User: The target is the bacillithiol system redox-active protein YtxJ, from Flavobacteriales.

Target sequence: MENWRTLNTIEGIDAIIEASNHKPQIIFKHSTTCGISANAHHKLENDFSELEGKVDFYYLDLLANRPISNAVADKTGVLHQSPQIILLKNGEVAYTVTHLAINPTKIAEHL

Starting nanobody, numbered sequentially: EVQLVESGGGLVQAGDSLRLSCTASGRTISDLIVAWFRQAPGKEREFVSVIAWKAGFDDYADSVRGRFSISADSAKNTVYLQMNSLKPEDTAVYYCAVAEFSKLRGYRREDRYDHWGQGTQVTVSS

Structure prediction before any mutation:
């Protein structure tokens, strides 16, 4: 997805948390070897218009970025899951959802 | 010690483009947060844009989003601000500033930035 940014640095986490004070930020934890992750990815791709222009969306590849995934859990206080959506607003977690419950329309309701 | 030199300002018409440059010496810009701020006559200095190249991060003030683009050339140790579709309200002295990555929490705040250039004037006439 061209609208999706990549989270691949520890420093990027702090930047995203700060940016959430000005615009909602989403971190999407995804594993390329997991069927549930593939399902969440397809839902987000197919219905991304619900979020487009309203958020900055960050994709985190869990297989490539384990230390960064751990740091997200530490800095946000959200226990790691895969797949996982973390919505940040005003420097804080506003919503989180995992696995088959990931739904772009439901995420948009928390913007 | 880091020193910053802005260039590229000037007088243009509304709708025109300008590209500002901020060249650093003494430090590698890829290791820093680099931001543009501007100050219009009689107003407080305001955030325009930021790049934290190694963090893979950039951001813009809402007033310039979609019109301005920030980028870096690490080989030239230079950050650029491409300003398109300029408006009279963009008239200001533009400053570049740098901070350590520890200052990413608060990157829009001018008090987070340790070193500033002398500024370059941009004037947009209607």
């Amino acid at each position: 997805m061209e609208n999706w940014r990549t989270l691949n640095t520890i420093e990027g986490i702090d930047a995203i948390i700060e940016a959430s004070n000005h615009k909602p930020q989403i971190i999407f934890k995804h594993s390329t070897t997991c069927g549930i992750s593939a399902n969440a990815h397809h839902k987000l791709e197919n219905d991304f218009s619900e979020l487009e222009g309203k958020v900055d969306f960050y994709y985190l590849d869990l297989l490539a970025n384990r230390p960064i995934s751990n740091a997200v859990a530490d800095k946000t206080g959200v226990l790691h899951q895969s797949p996982q959506i973390i919505l940040l607003k005003n420097g804080e977690v506003a919503y989180t959802v995992t696995h088959l419950a990931i739904n772009p329309t439901k995420i948009a309701e928390h913007l | 010690e880091v020193q910053l030199v802005e260039s590229g300002g000037g007088l243009v018409q509304a709708g025109d483009s300008l590209r500002l440059s901020c060249t650093a010496s003494g430090r590698t810009i890829s290791d820093l947060i680099v931001a543009w701020f501007r100050q219009a006559p009689g107003k407080e200095r305001e955030f325009v844009s930021v790049i934290a190249w190694k963090a893979g991060f950039d951001d813009y003030a809402d007033s310039v989003r979609g019109r301005f683009s920030i980028s870096a050339d690490s080989a030239k140790n230079t950050v650029y601000l491409q300003m398109n579709s300029l408006k009279p309200e963009d008239t200001a002295v533009y400053y570049c500033a740098v901070a350590e990555f520890s200052k990413l929490r608060g990157y829009r705040r001018e008090d987070r930035y340790d070193h500033w250039g002398q500024g370059t004037q941009v004037t947009v006439s209607s």

Advisor: Every structure and binding outcome here is a prediction from modelling, and none is measured.

User: Is there any binding benefit from V34T/F101M?

Advisor: Yes, a predicted benefit, and this mutant becomes the parent sequence. Nanobody position 34, in CDR1, makes no steady target contact as valine or threonine. In CDR3, Phe101 rests against the target's Glu11, while Met101 has no lasting contact. That doesn't explain the gain, and neither edit can be credited alone.

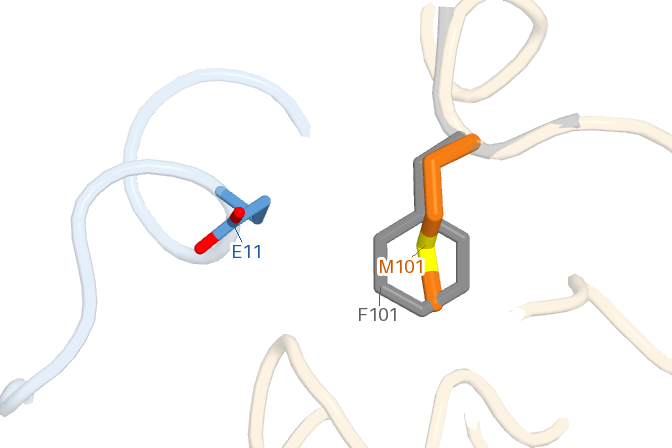
F101M beside target Glu11, with the old side chain gray, the new one orange and target residues blue. Here and below, any dashes link polar atoms that lie close in one sampled model; a bond that most other predictions lack is treated as absent in the text.

User: Is the A55Q mutant worse at binding than the parent sequence?

Advisor: Yes, it is predicted to be worse. Ala55 in CDR2 touches target Glu11 and makes a backbone hydrogen bond to Thr9. Glutamine touches both but loses that bond, perhaps because its longer side chain displaces the loop. The nanobody's Arg105 also comes near the similarly charged target Lys75.

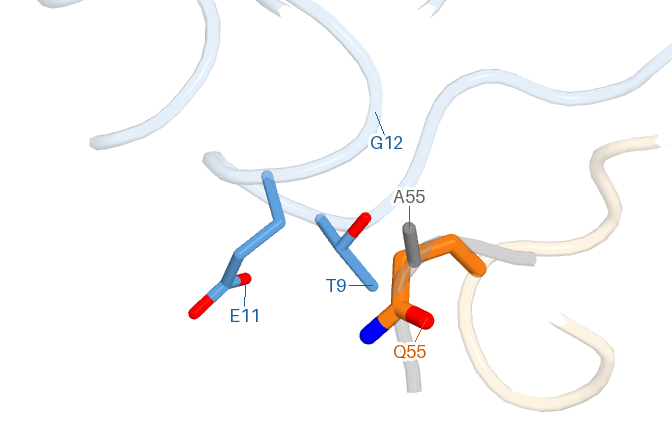
A55Q with target Thr9, Glu11 and Gly12.

User: Which way does K54S shift affinity?

Advisor: Downward; predicted affinity drops. Lysine and serine at this CDR2 position both just graze target Thr9, and the nanobody's Met101 gains contact with Glu11, so the contacts offer little explanation. Possibly lysine's positive charge suits the nearby acidic Glu11.

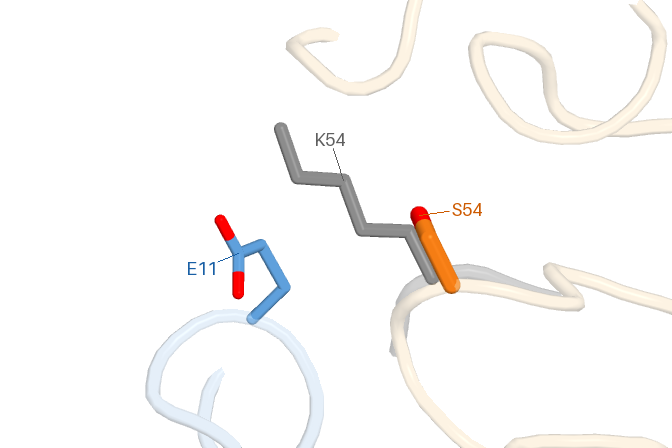
K54S with target Glu11.

User: The R105H mutant and the parent sequence bind about equally. True or false?

Advisor: True, as modelled, so the parent sequence stays. Arg105 in CDR3 lies against target Asp14 and Ile17, whereas histidine only brushes Asp14. The nanobody's Ala55 loses its hold on Thr9 and Glu11, and Gly106 loses its backbone hydrogen bond to Glu18. In possible compensation, its Tyr107 reaches Ala15 and its Arg108 hydrogen-bonds to His22.

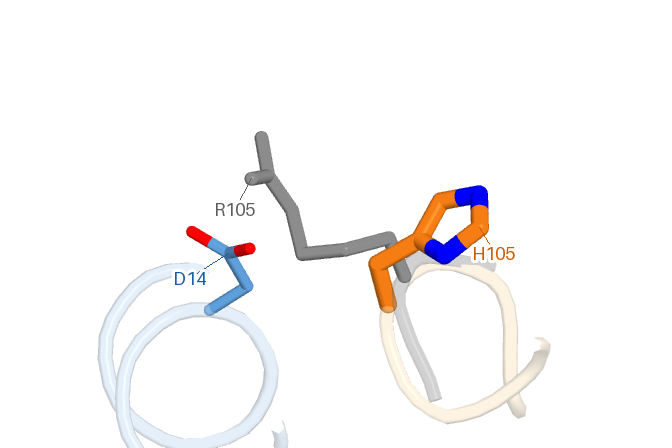
R105H with target Asp14, the old binder laid onto the new pose.

User: Does L104S/R108H bring about stronger binding?

Advisor: No, predicted binding weakens sharply. In the parent's CDR3, Leu104 covers target Glu11 and Ala15, and Arg108 leans on His22. The mutant has no reliable docked position. Serine removes nonpolar bulk and histidine shortens the reach, and either could be responsible.

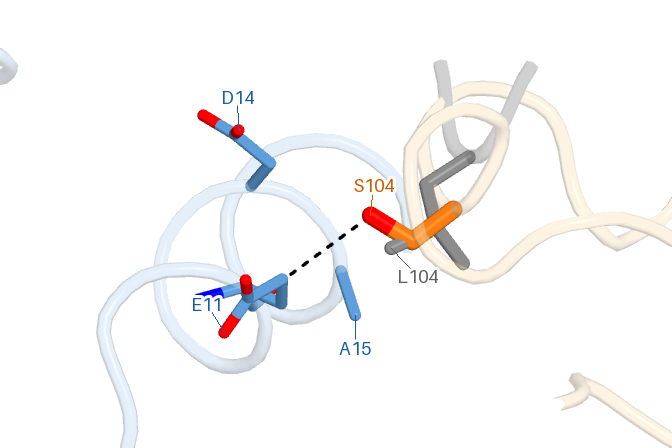
L104S with target Glu11, Asp14 and Ala15.

User: Does binding benefit from L104N/Y107L?

Advisor: No, it's a large predicted liability, and the model cannot place the nanobody with confidence. Asparagine puts a polar amide where Leu104 meets target Ala15, while leucine removes the Tyr107 ring lying over Glu18 and Ala19. Both plausibly weaken CDR3's grip on this helix, though their effects can't be separated.

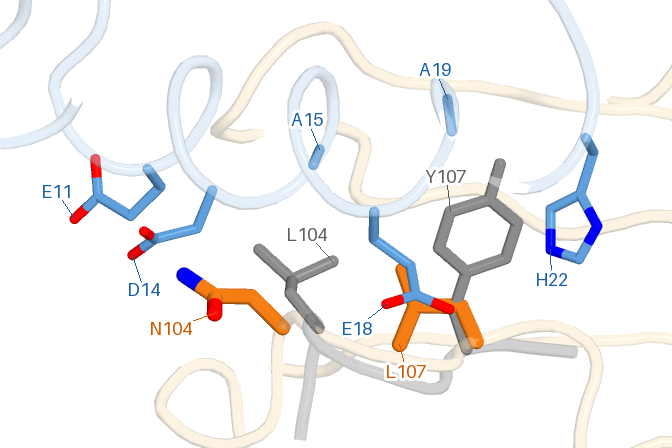
L104N/Y107L laid onto the earlier design's pose, with target Glu11, Asp14, Ala15, Glu18, Ala19 and His22.

User: Is L104F/R108Y worse at binding than the parent sequence?

Advisor: Yes, far worse in the prediction, with no dependable binding arrangement. Phenylalanine keeps position 104 nonpolar but may fit poorly against target Glu11 and Ala15. Tyrosine replaces the flexible, charged Arg108 beside His22, so the fault could lie there instead.

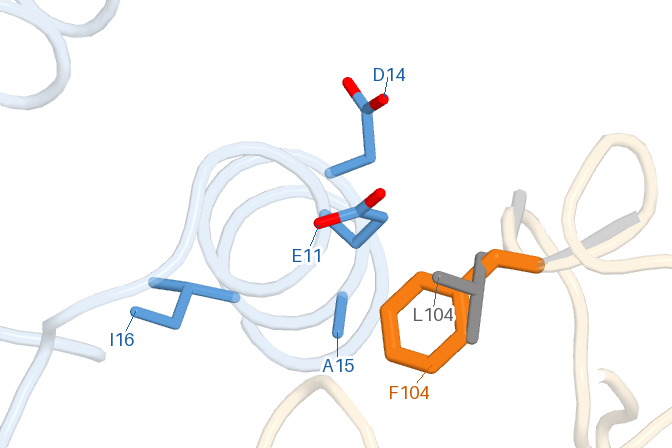
L104F laid onto the earlier design's pose, with target Glu11, Asp14, Ala15 and Ile16.

User: In which direction does Y107W move affinity?

Advisor: Downward; affinity is expected to fall. Tryptophan keeps tyrosine's contacts with target Glu18 and Ala19, and also touches Ala15 and hydrogen-bonds to its backbone. However, the nanobody's Gly106 loses its bond to Glu18, and its Arg105 approaches Lys75, although Met101 reaches Glu11. The larger ring may gain its contacts by shifting the loop.

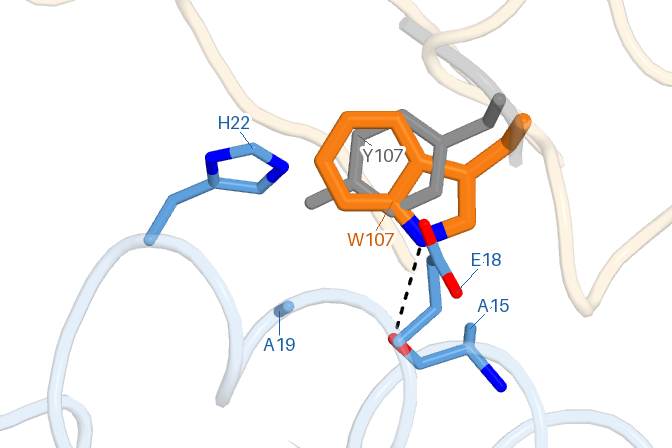
Y107W with target Ala15, Glu18, Ala19 and His22.

User: True or false: F57S/R108T binds about as well as the parent sequence?

Advisor: False; it is predicted to bind far worse, and its placement is uncertain. Phe57 in CDR2 covers target Ala15 and Ala19, a nonpolar patch that serine is probably too small and polar to bury. Threonine may also fall short of His22, which Arg108 reaches, so the blame is unresolved.

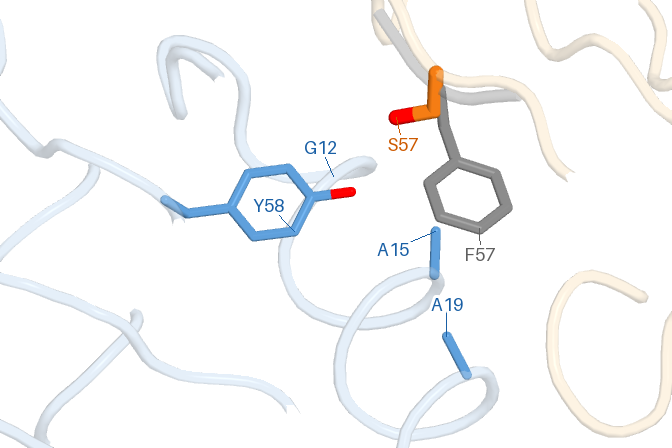
F57S laid onto the earlier design's pose, with target Gly12, Ala15, Ala19 and Tyr58.

User: Does Y107H strengthen binding?

Advisor: No, modelled binding weakens greatly, and no trustworthy complex emerges. Histidine is aromatic but smaller and more polar than tyrosine, so it probably covers target Glu18 and Ala19 less well.

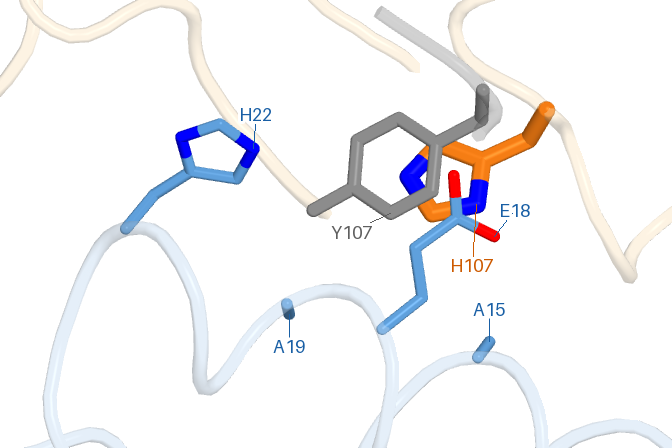
Y107H with target Ala15, Glu18, Ala19 and His22.

User: Any binding benefit from Y107G?

Advisor: None. It's a severe predicted liability, again without a credible docking. Glycine removes the side chain over target Glu18 and Ala19 and may loosen the loop. Together with tryptophan and histidine, this suggests that the site suits a ring of tyrosine's size.

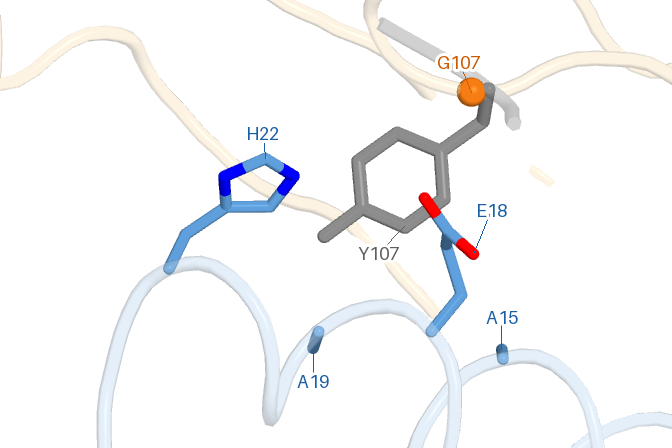
Y107G laid onto the earlier design's pose, with target Ala15, Glu18, Ala19 and His22.

User: Is A55P/F57E a worse binder than the parent sequence?

Advisor: Yes, it is computed to be much worse, with no well-defined position on the target. Proline restricts the backbone where Ala55 hydrogen-bonds to target Thr9. Glutamate replaces the Phe57 ring with a charge over Ala15 and Ala19. Either could disrupt CDR2's fit.

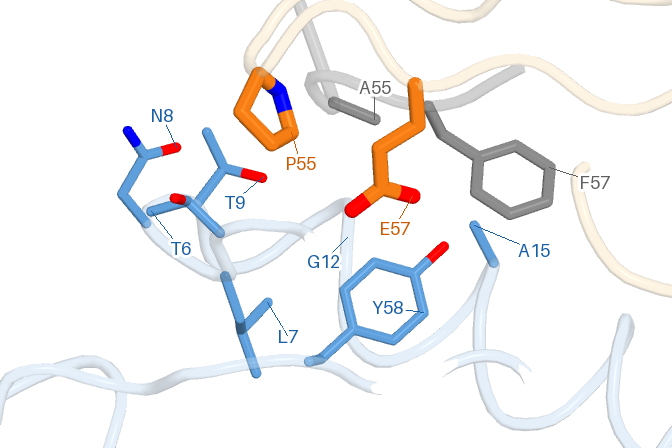
A55P/F57E laid onto the earlier design's pose, with target Thr6, Leu7, Asn8, Thr9, Gly12, Ala15 and Tyr58.

User: How does A52I shift affinity?

Advisor: Upward; predicted affinity rises, and this becomes the parent sequence, keeping V34T/F101M. Neither alanine nor isoleucine at this CDR2 position steadily touches the target. However, the nanobody's Met101 now meets Glu11, and its Leu104 meets Asp14. The larger side chain may support the binding loops from within.

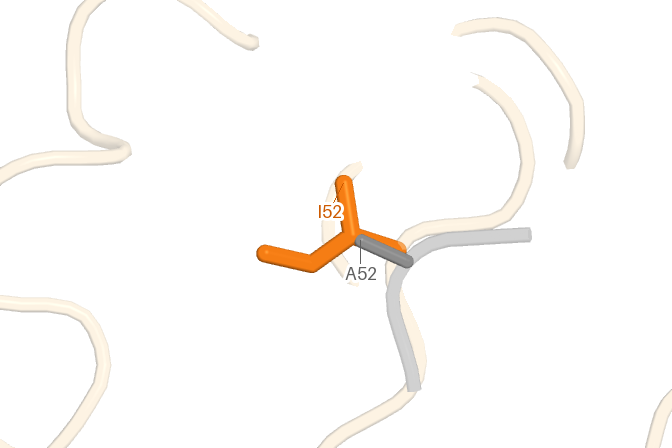
A52I, with no target residue close enough to be drawn.

User: F57L and the new parent sequence bind about equally. True or false?

Advisor: False; the mutant's predicted binding is far worse. Leucine keeps target Ala15 but trades Ala19 for Ile16. The nanobody also gains a backbone hydrogen bond from Lys54 to Thr9 and a salt bridge from Asp58 to Arg5, which don't make up the loss. Phenylalanine's broad, flat ring seems to matter beyond being nonpolar.

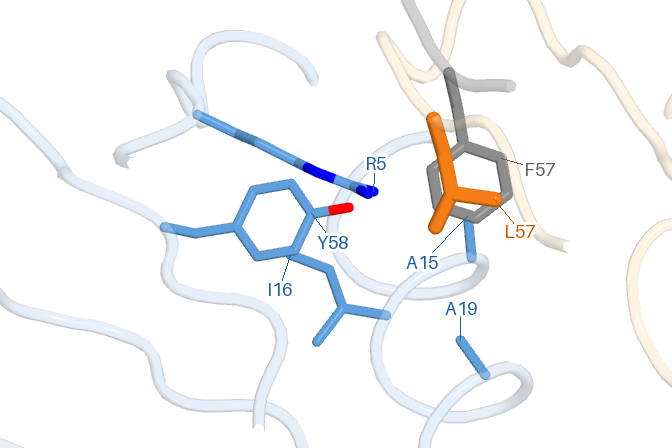
F57L with target Arg5, Ala15, Ile16, Ala19 and Tyr58.

User: Does K54Q/A55S give stronger binding?

Advisor: No, predicted binding is much weaker. In this parent, Lys54 lies against target Glu11, while glutamine only skims Thr9 and Glu11. Ser55 touches Thr9 but lacks alanine's backbone hydrogen bond and its Glu11 contact. Both losses resemble those of the earlier single edits here, one of charge and one of a bond, though their shares are unknown.

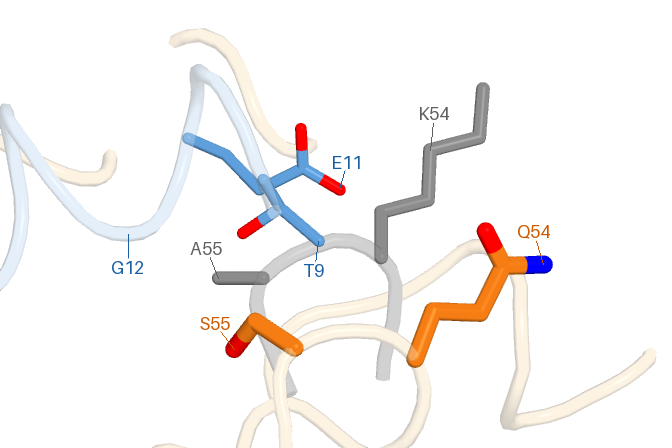
K54Q/A55S with target Thr9, Glu11 and Gly12.

User: Is there a binding benefit from R105Y?

Advisor: Yes, a predicted benefit, and the edit is kept. In this parent, Arg105 contacts only target Ile17. Tyrosine lies across Asp14, Ile17 and Glu18 and hydrogen-bonds to Asp14. Its ring and hydroxyl appear to suit this mixed nonpolar and acidic surface, with a reach that histidine lacks.

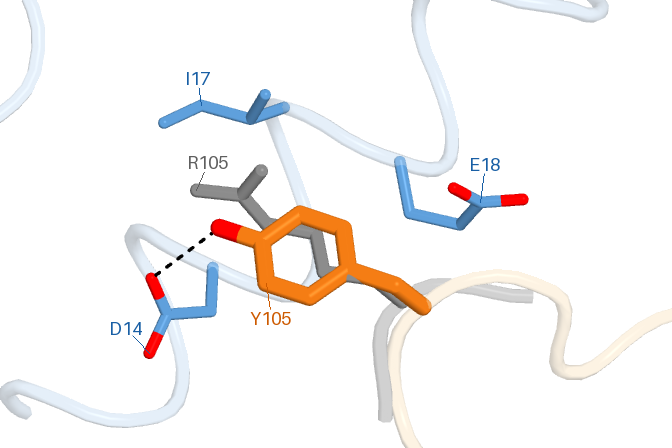
R105Y with target Asp14, Ile17 and Glu18.

User: Which design is best overall?

Advisor: The V34T/A52I/F101M/R105Y mutant, which has a confidently modelled interface and is predicted to bind far better than the start.

Its sequence: EVQLVESGGGLVQAGDSLRLSCTASGRTISDLITAWFRQAPGKEREFVSVIIWKAGFDDYADSVRGRFSISADSAKNTVYLQMNSLKPEDTAVYYCAVAEMSKLYGYRREDRYDHWGQGTQVTVSS

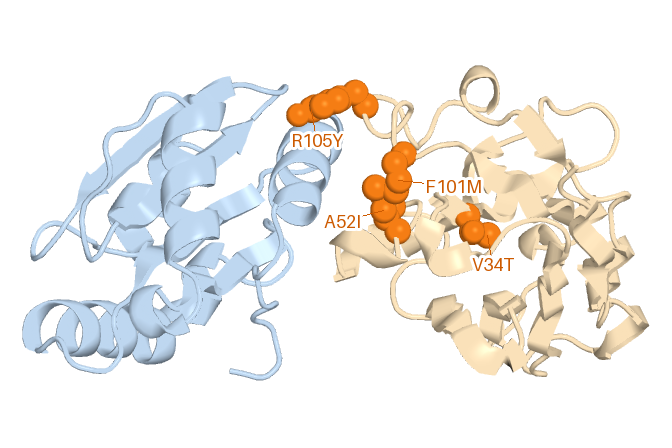
The final complex, with the target pale blue, the nanobody pale orange and side chains that differ from the start as orange spheres.

User: What does this target want from a binder?

Advisor: The predictions favor covering the target's helical face from Glu11 to His22 with well-fitted rings: Phe57 over Ala15, Ala19 and Tyr58, Tyr107 over Glu18 and Ala19, and Tyr105 across Asp14, Ile17 and Glu18. They also favor Lys54 near Glu11, a small Ala55 with its backbone bonded to Thr9, and keeping Gly106's backbone bond to Glu18. Ile52 seems to help indirectly, while Thr34 and Met101 are supported only as a pair.

Leu104 against Asp14 and Ala15, and Arg108 against His22, are worth retaining, although neither is edited alone. The predictions argue against losing the ring at 57, enlarging or shrinking the ring at 107, removing the charge at 54, or lengthening the side chain at 55, even when such an edit adds contacts.